Client: The target is the late competence development protein ComFB from Clostridium: MYNVINYMEIWVNEYMDVLLERSGGCKCDNCKRDIFTLSLNNLKPCYVATPIGNIMARLESTKQQFETDIIVEITKAINKINSNPNH

The starting binder is a nanobody: EVQLLESGGGEVQPGGSLRLSCAASGFYLGFLSMSWYRQAPGKQREWVSTIKPLDITDYAESVKGRFTISRDNAKNTLYLQMSSLRAEDTAVYYCARRNYRGGSSPGNYSLVWGQGTLVTVKP

Backbone model:
């Protein structure tokens, strides 16, 4: 198996915590899982092999594009899941 | 391999300043939550500060207004600017990466601590 990480999973998880705190939405494990899953299905994966030294500049240069997409999709997912929670 | 290497510690007079650095390798620290902890002799390791996505920062009450966490994503480096240092700030300072995968999954990849850098504030 190749040693590859999908950074979009890591980033969505990190931003979800911040955005849930701001929104006041449900923070239970089921809602978090549903928000995480829905967000990821609407975002492009960002697979990175290790070592990552030669791609760090590329990741930094695309930061604003990825950050905007992440915020939008998580916000949409929070709104959708909070309207119909699965708990 | 994921590594964190702290530097910048040393001896300083009360009221003095130091800037700690934590060089990360094996992962990209941008967009991630990164933290500083410290451990004074004979005490438990305590949380000092965290920087989160959107550069949201948070601090332990004992250091608010005196310490500033920051990072330089191009250098993949985390910083802690310490000022108005006091004797009670004497500790080994560690940077740390929070590891987890997938929301509320019980598994984490690994917790990574650096080796630490000693800060001594002379009385």
């Amino acid at each position: 198996m190749y040693n590859v990480i999908n950074y979009m999973e890591i980033w969505v998880n990190e931003y979800m915590d911040v955005l849930l705190e701001r929104s006041g939405g449900c923070k239970c494990d089921n809602c978090k899982r549903d928000i995480f899953t829905l967000s990821l299905n609407n975002l492009k994966p960002c697979y990175v092999a290790t070592p990552i030294g030669n791609i760090m500049a590329r990741l930094e240069s695309t930061k604003q594009q990825f950050e905007t997409d992440i915020i939008v999709e998580i916000t949409k997912a929070i709104n959708k899941i909070n309207s119909n929670p699965n708990h | 391999e994921v590594q964190l290497l702290e530097s910048g510690g040393g001896e300083v007079q009360p009221g003095g300043s130091l800037r700690l650095s934590c060089a990360a390798s094996g992962f990209y620290l941008g967009f991630l939550s990164m933290s500083w902890y410290r451990q004074a002799p004979g005490k438990q390791r305590e949380w000092v500060s965290t920087i989160k996505p959107l550069d949201i920062t948070d601090y332990a009450e004992s250091v608010k207004g005196r310490f500033t966490i920051s990072r330089d994503n191009a250098k993949n480096t985390l910083y802690l600017q310490m000022s108005s240092l006091r004797a009670e700030d004497t500790a080994v300072y560690y940077c740390a990466r929070r590891n987890y995968r997938g929301g509320s999954s019980p598994g984490n990849y690994s917790l990574v601590w650096g080796q630490g850098t000693l800060v001594t504030v002379k009385p």

How does it sit on the target?

Consultant: Every structure and binding effect here is a model prediction, not an experimental finding. Numbering runs sequentially along each chain, without an antibody scheme.

The nanobody lies against a largely helical surface. In CDR1, Y28 rests against the target's L59 and E60, hydrogen bonds to E60 and makes a backbone hydrogen bond with Y7. F31 meets target W11, Y15 and K63, L32 touches target I10, and S33 hydrogen bonds to target E14. In CDR2, P53 covers target E14, Y15 and V18, while L54 meets target Y15 and E67. In CDR3, Y100 touches target N13 and R101 forms a salt bridge with target E9. Framework N76 reaches target M56.

Each mutant is compared with the reference, meaning the best design so far.

Client: What does F27->M do in CDR1?

Consultant: F27 only grazes the target's Y7 and I52. The mutation is predicted to strengthen binding, so this mutant becomes the reference. M27 settles against Y7 and the pose shifts. Binder G26 gains a backbone hydrogen bond to target N54, and Y28 moves from target L59 and E60 to A57 and R58. A flexible side chain may fit beside Y7 more easily than a rigid ring.

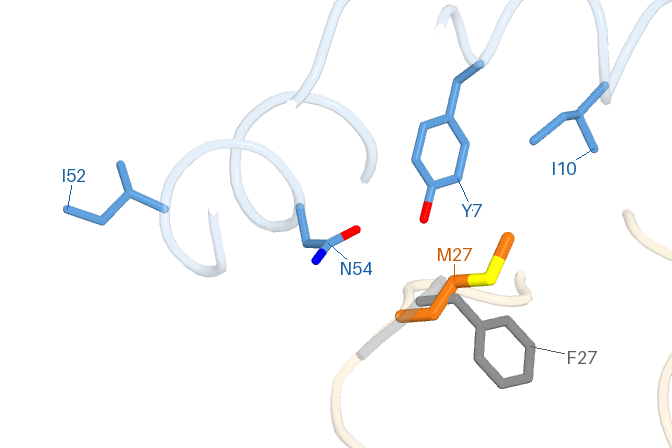
F27->M, with the old side chain gray, the new one orange, and target Y7, I10, I52 and N54 blue. Throughout, dashed lines are the polar contacts of just the one model drawn; the text goes by what most predictions agree on, which may be fewer bonds.

Client: And R98->S in CDR3?

Consultant: In the reference, R98 lies against target E14 and forms salt bridges with E14 and D17. The mutant ranks lower and is set aside. Serine finds no lasting contact, and the pose shifts, taking binder M27 off target Y7. A short, neutral side chain probably cannot replace a long, positive one at this acidic patch.

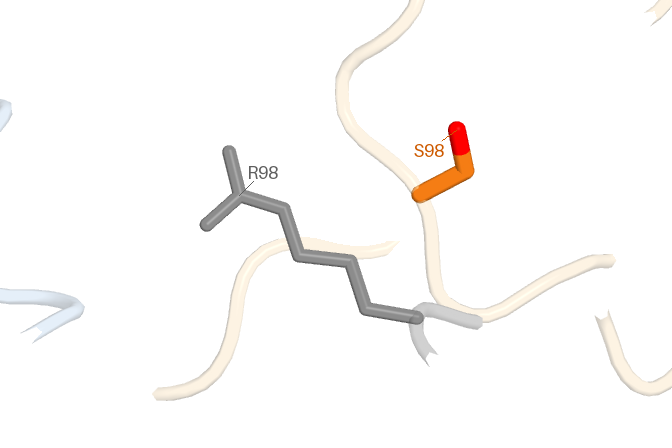
R98->S, with the old binder overlaid on the new pose.

Client: How about F31->L in CDR1?

Consultant: F31 now sits among target Y15, S61, F66 and E67. The predicted effect is neutral, so the reference stands. Leucine keeps Y15 and E67 but exchanges the others for W11, while binder Y28 returns to target L59 and E60. The gains and losses seem to balance.

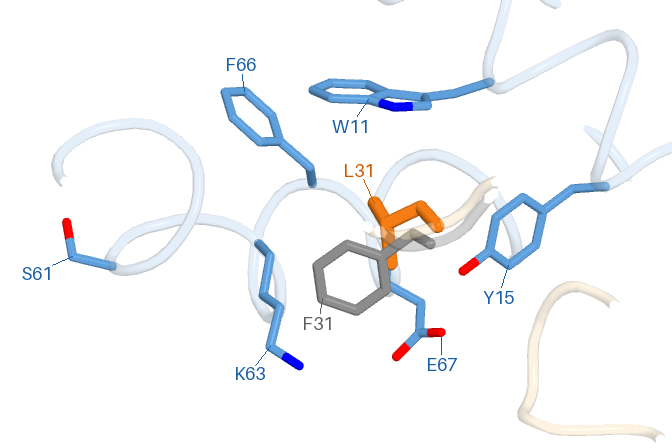
F31->L among target W11, Y15, S61, K63, F66 and E67.

Client: What happens with G26->Y, in the same loop?

Consultant: G26 makes the backbone hydrogen bond to target N54. The mutant ranks about level and is not kept. That bond disappears and the tyrosine finds no stable partner, which suggests the bond contributes little.

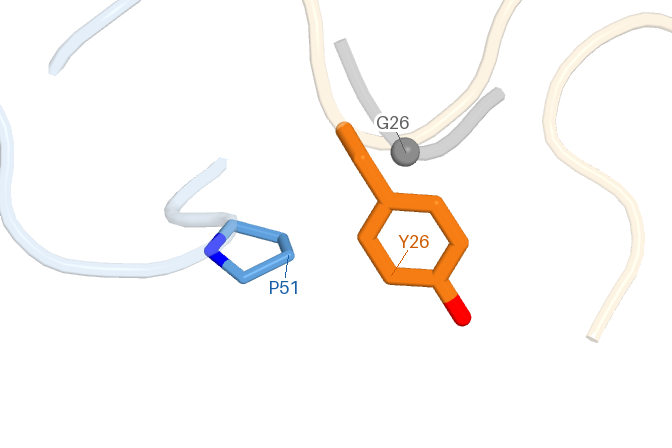
G26->Y beside target P51.

Client: In CDR3, what comes of P106->I?

Consultant: P106 touches target N13. Predicted binding is essentially unchanged, and proline stays. Isoleucine leans against target F36 instead, apparently trading one contact for another of similar worth.

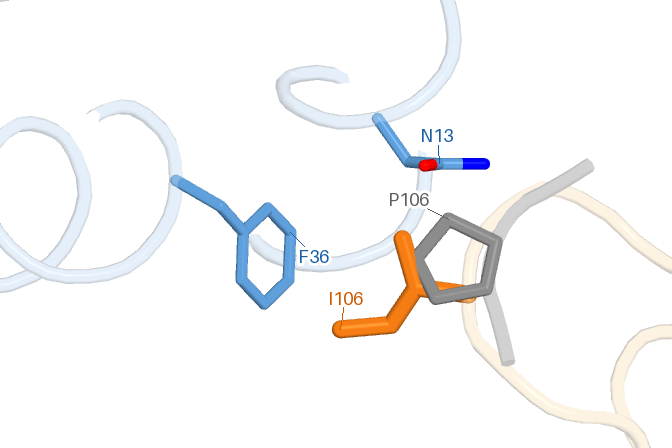
P106->I with target N13 and F36.

Client: What about I56->Q in CDR2?

Consultant: I56 just brushes target V18 and R22. The ranking hardly moves, so the reference is retained. Glutamine hydrogen bonds to target E21 and R22, and binder L54 gains contact with R22. Such bonds may do little more than replace those that polar groups already make with water.

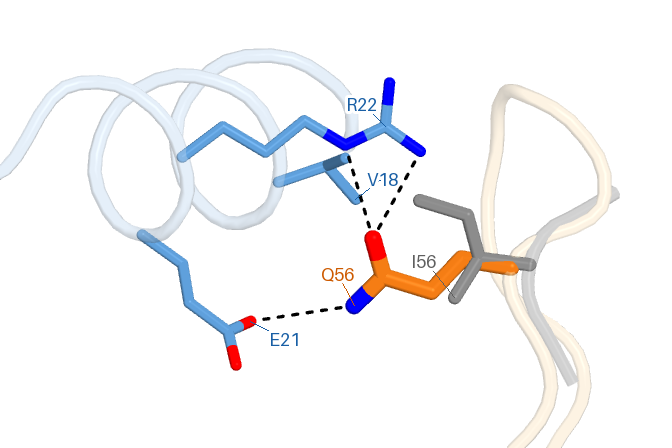
I56->Q near target V18, E21 and R22.

Client: How does L32->F fare in CDR1?

Consultant: L32 nestles against target I10, W11 and E14. This mutation is predicted to weaken binding and is dropped. Phenylalanine touches Y7 and I10 in a shifted pose, where binder M27 loses its contact with target Y7 and binder Y28 loses its backbone bond there. The bulky ring probably displaces the loop.

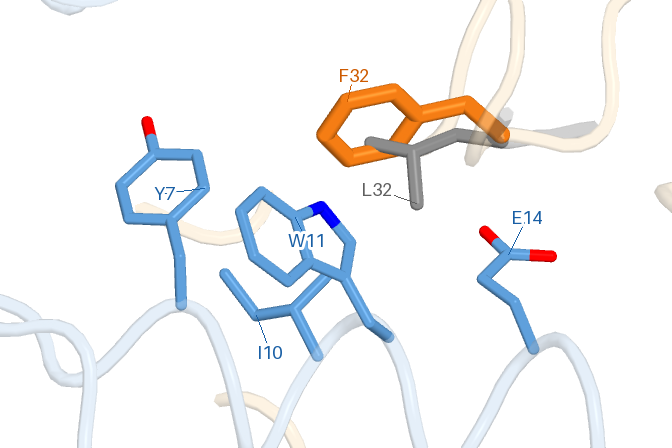
L32->F with target Y7, I10, W11 and E14.

Client: And Y100->G in CDR3?

Consultant: Y100 lies against target I10 and E14 and hydrogen bonds to E14. The predicted effect is neutral, and tyrosine stays. Glycine holds no persistent contact, but binder R97 gains a salt bridge with E14 and binder M27 reaches I10. Those residues may compensate for the missing ring.

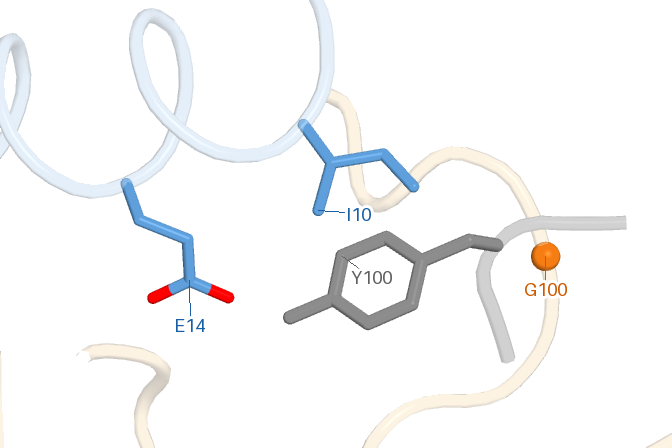
Y100->G beside target I10 and E14.

Client: What does F31->Y do?

Consultant: F31 still contacts target Y15, S61, F66 and E67. The mutant ranks alongside the reference without replacing it. Tyrosine touches the same residues, so its added hydroxyl appears to be tolerated but of little use.

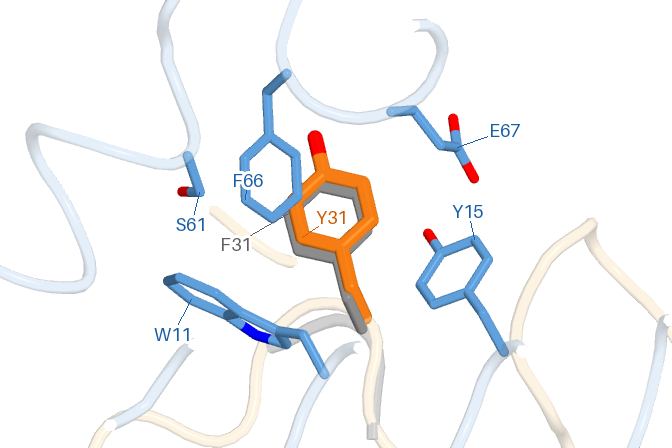
F31->Y among target W11, Y15, S61, F66 and E67.

Client: How about G26->T?

Consultant: The glycine's contact is again its backbone bond to target N54. Predicted binding stays much the same, and glycine remains. Threonine preserves the bond, though binder L32 loses touch with target W11. Together with the tyrosine result, this suggests the side chain at 26 matters little.

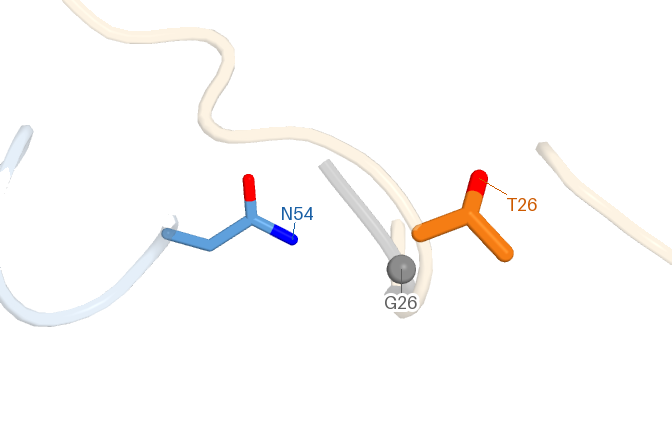
G26->T next to target N54.

Client: What happens with L54->G in CDR2?

Consultant: L54 rests against target Y15. The predicted effect is strongly negative, and leucine stays. The mutant cannot be placed reliably on the target, so there are no new contacts to describe. Losing hydrophobic cover over Y15, loosening the loop, or both could be responsible.

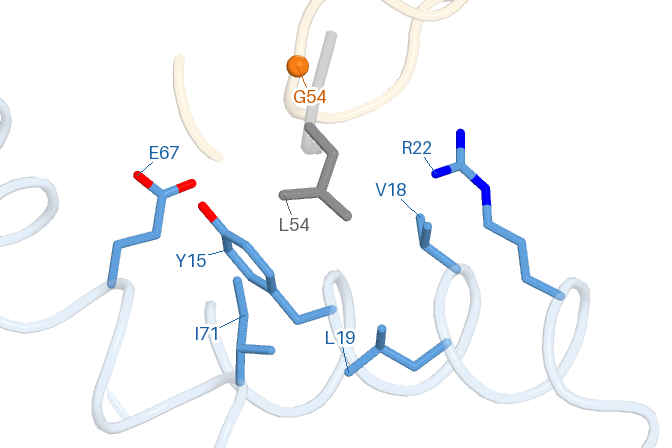
L54->G with target Y15, V18, L19, R22, E67 and I71.

Client: And F31->M?

Consultant: The phenylalanine's partners are target Y15, S61, F66 and E67. This mutant ranks higher and becomes the reference, carrying M27 with it. Methionine gives up S61, keeps the others and adds target W11 and K63. The pose shifts, with binder Y28 meeting target M56 and L59 and hydrogen bonding to E60. A pliable nonpolar chain may follow this aromatic-lined surface more closely than a ring can.

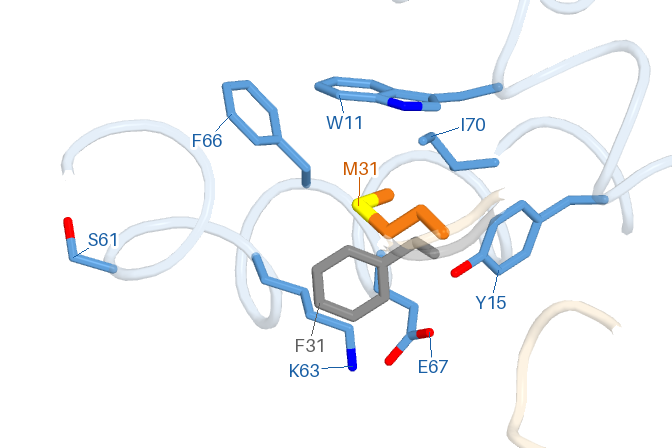
F31->M among target W11, Y15, K63, F66 and E67.

Client: What comes of L32->R?

Consultant: In this pose, L32 touches only target E14. The predicted effect is positive, so R32 joins M27 and M31 in the reference. Arginine lies along target I10 and E14 and forms a salt bridge with E14. Binder K52 also gains a salt bridge with target D17, and binder Y28 meets target W11. Arginine likely suits the site because its slender stem supplies packing while its tip complements the negative charge.

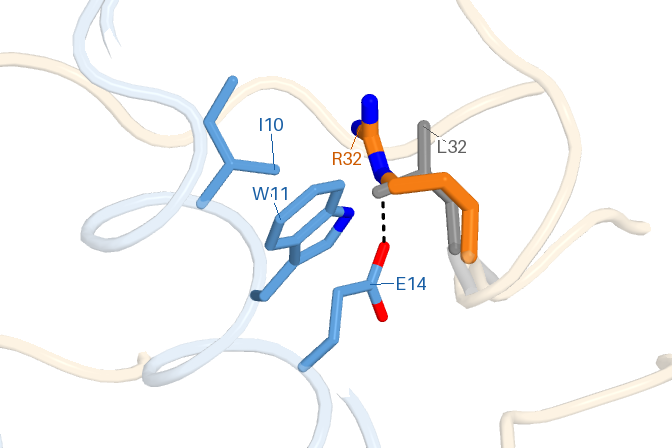
L32->R with target I10, W11 and E14.

Client: How does M31->L fare?

Consultant: M31 contacts target W11, Y15, K63, F66 and E67. The mutant ranks about the same, and methionine stays. Leucine keeps all of these except F66, so it seems an adequate nonpolar substitute here. It also ties with phenylalanine in the earlier background, so methionine's advantage may depend on its surroundings.

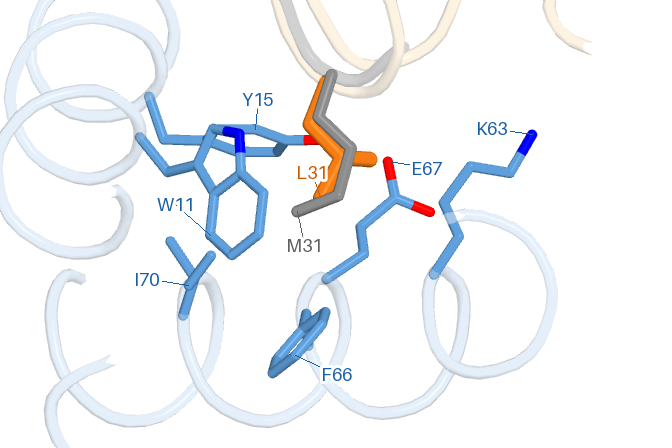
M31->L among target W11, Y15, K63, F66 and E67.

Client: What about Y100->H?

Consultant: Y100 now touches target N13 and E14 and hydrogen bonds to E14. The mutation is predicted to weaken binding and is not carried forward. Histidine keeps that bond and touches target I10, but the salt bridges from binder R32 to E14 and from binder K52 to target D17 vanish. Since glycine is tolerated in an earlier reference, the cost may come from disturbing these pairs more than from losing tyrosine itself.

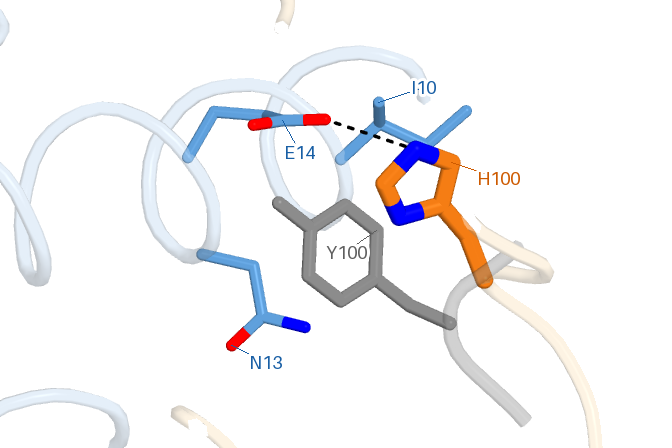
Y100->H near target I10, N13 and E14.

Client: And P53->Y in CDR2?

Consultant: P53 fits against target E14, Y15 and V18. The mutant ranks far lower, so proline stays. No trustworthy bound arrangement emerges, which leaves the cause uncertain. Tyrosine may be too large for this close approach to the helix, and the loop may need proline's rigidity.

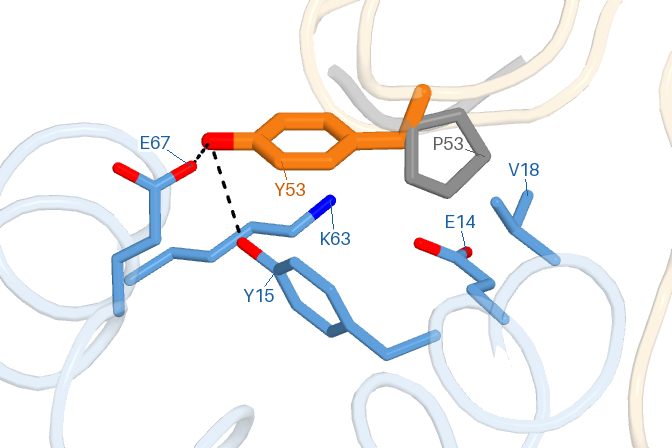
P53->Y with target E14, Y15, V18, K63 and E67.

Client: What does M31->R do?

Consultant: M31 sits among target W11, Y15, K63, F66 and E67. The predicted effect is negative, and the reference holds. Arginine keeps Y15 and F66, hydrogen bonds to the backbone of target S61 and forms a salt bridge with E67. However, it leaves W11 and K63, and binder Y28 loses its hold on target Y7, W11 and L59. The new polar bonds apparently do not repay the lost packing.

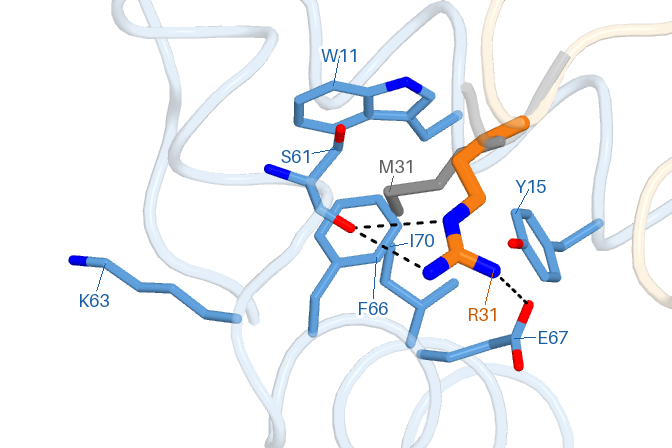
M31->R among target W11, Y15, S61, K63, F66 and E67.

Client: How about I56->L?

Consultant: I56 makes only glancing contact with target V18 and R22. Predicted binding is about the same, so isoleucine stays. Leucine skims the same residues, as might be expected for a similar side chain at the edge of the interface.

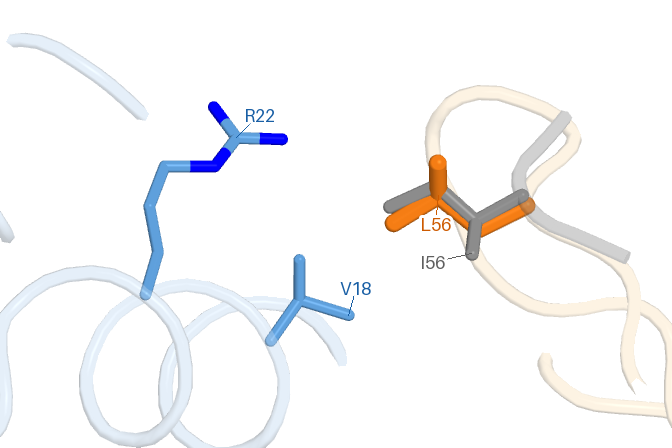
I56->L near target V18 and R22.

Client: Which design comes out best overall?

Consultant: The one combining F27->M, F31->M and L32->R, all in CDR1. It ranks far higher than the start, and its interface is predicted with confidence.

Its sequence is: EVQLLESGGGEVQPGGSLRLSCAASGMYLGMRSMSWYRQAPGKQREWVSTIKPLDITDYAESVKGRFTISRDNAKNTLYLQMSSLRAEDTAVYYCARRNYRGGSSPGNYSLVWGQGTLVTVKP

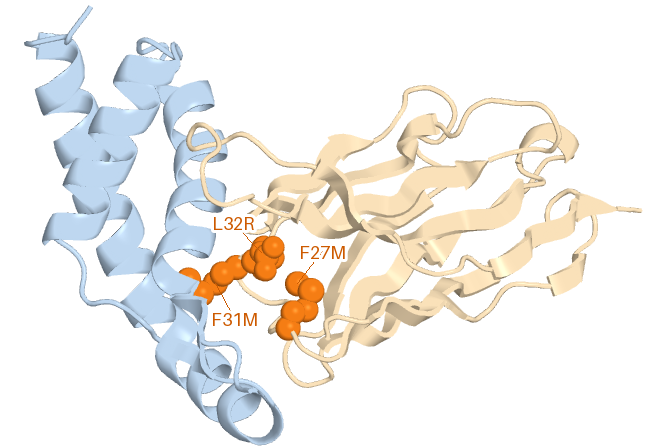
The final complex, with the target pale blue, the binder pale orange and the side chains that differ from the start as orange spheres.

Client: So what does this target want from a binder?

Consultant: The predictions favor nonpolar packing around the target's W11 and Y15, together with positive charge facing its E14 and D17.

For packing, they favor methionine at binder position 31, with leucine comparable in the final background, and methionine over phenylalanine at 27. In CDR2, they favor compact P53 and hydrophobic L54 against target Y15. Binder Y28 spans target Y7, W11, L59 and E60, although no mutant tests it directly.

For the acidic patch, they favor arginine at binder positions 32 and 98. In the modelled complex, binder K52 pairs with target D17, while binder S33 and Y100 hydrogen bond to target E14. Binder positions 26, 56 and 106 accept the substitutions tried without benefit.

The changes to avoid, by these predictions, are above all tyrosine at 53 and glycine at 54, followed by arginine at 31, phenylalanine at 32, serine at 98 and histidine at 100. Added charge is favored where it complements the target and leaves the neighboring packing largely intact.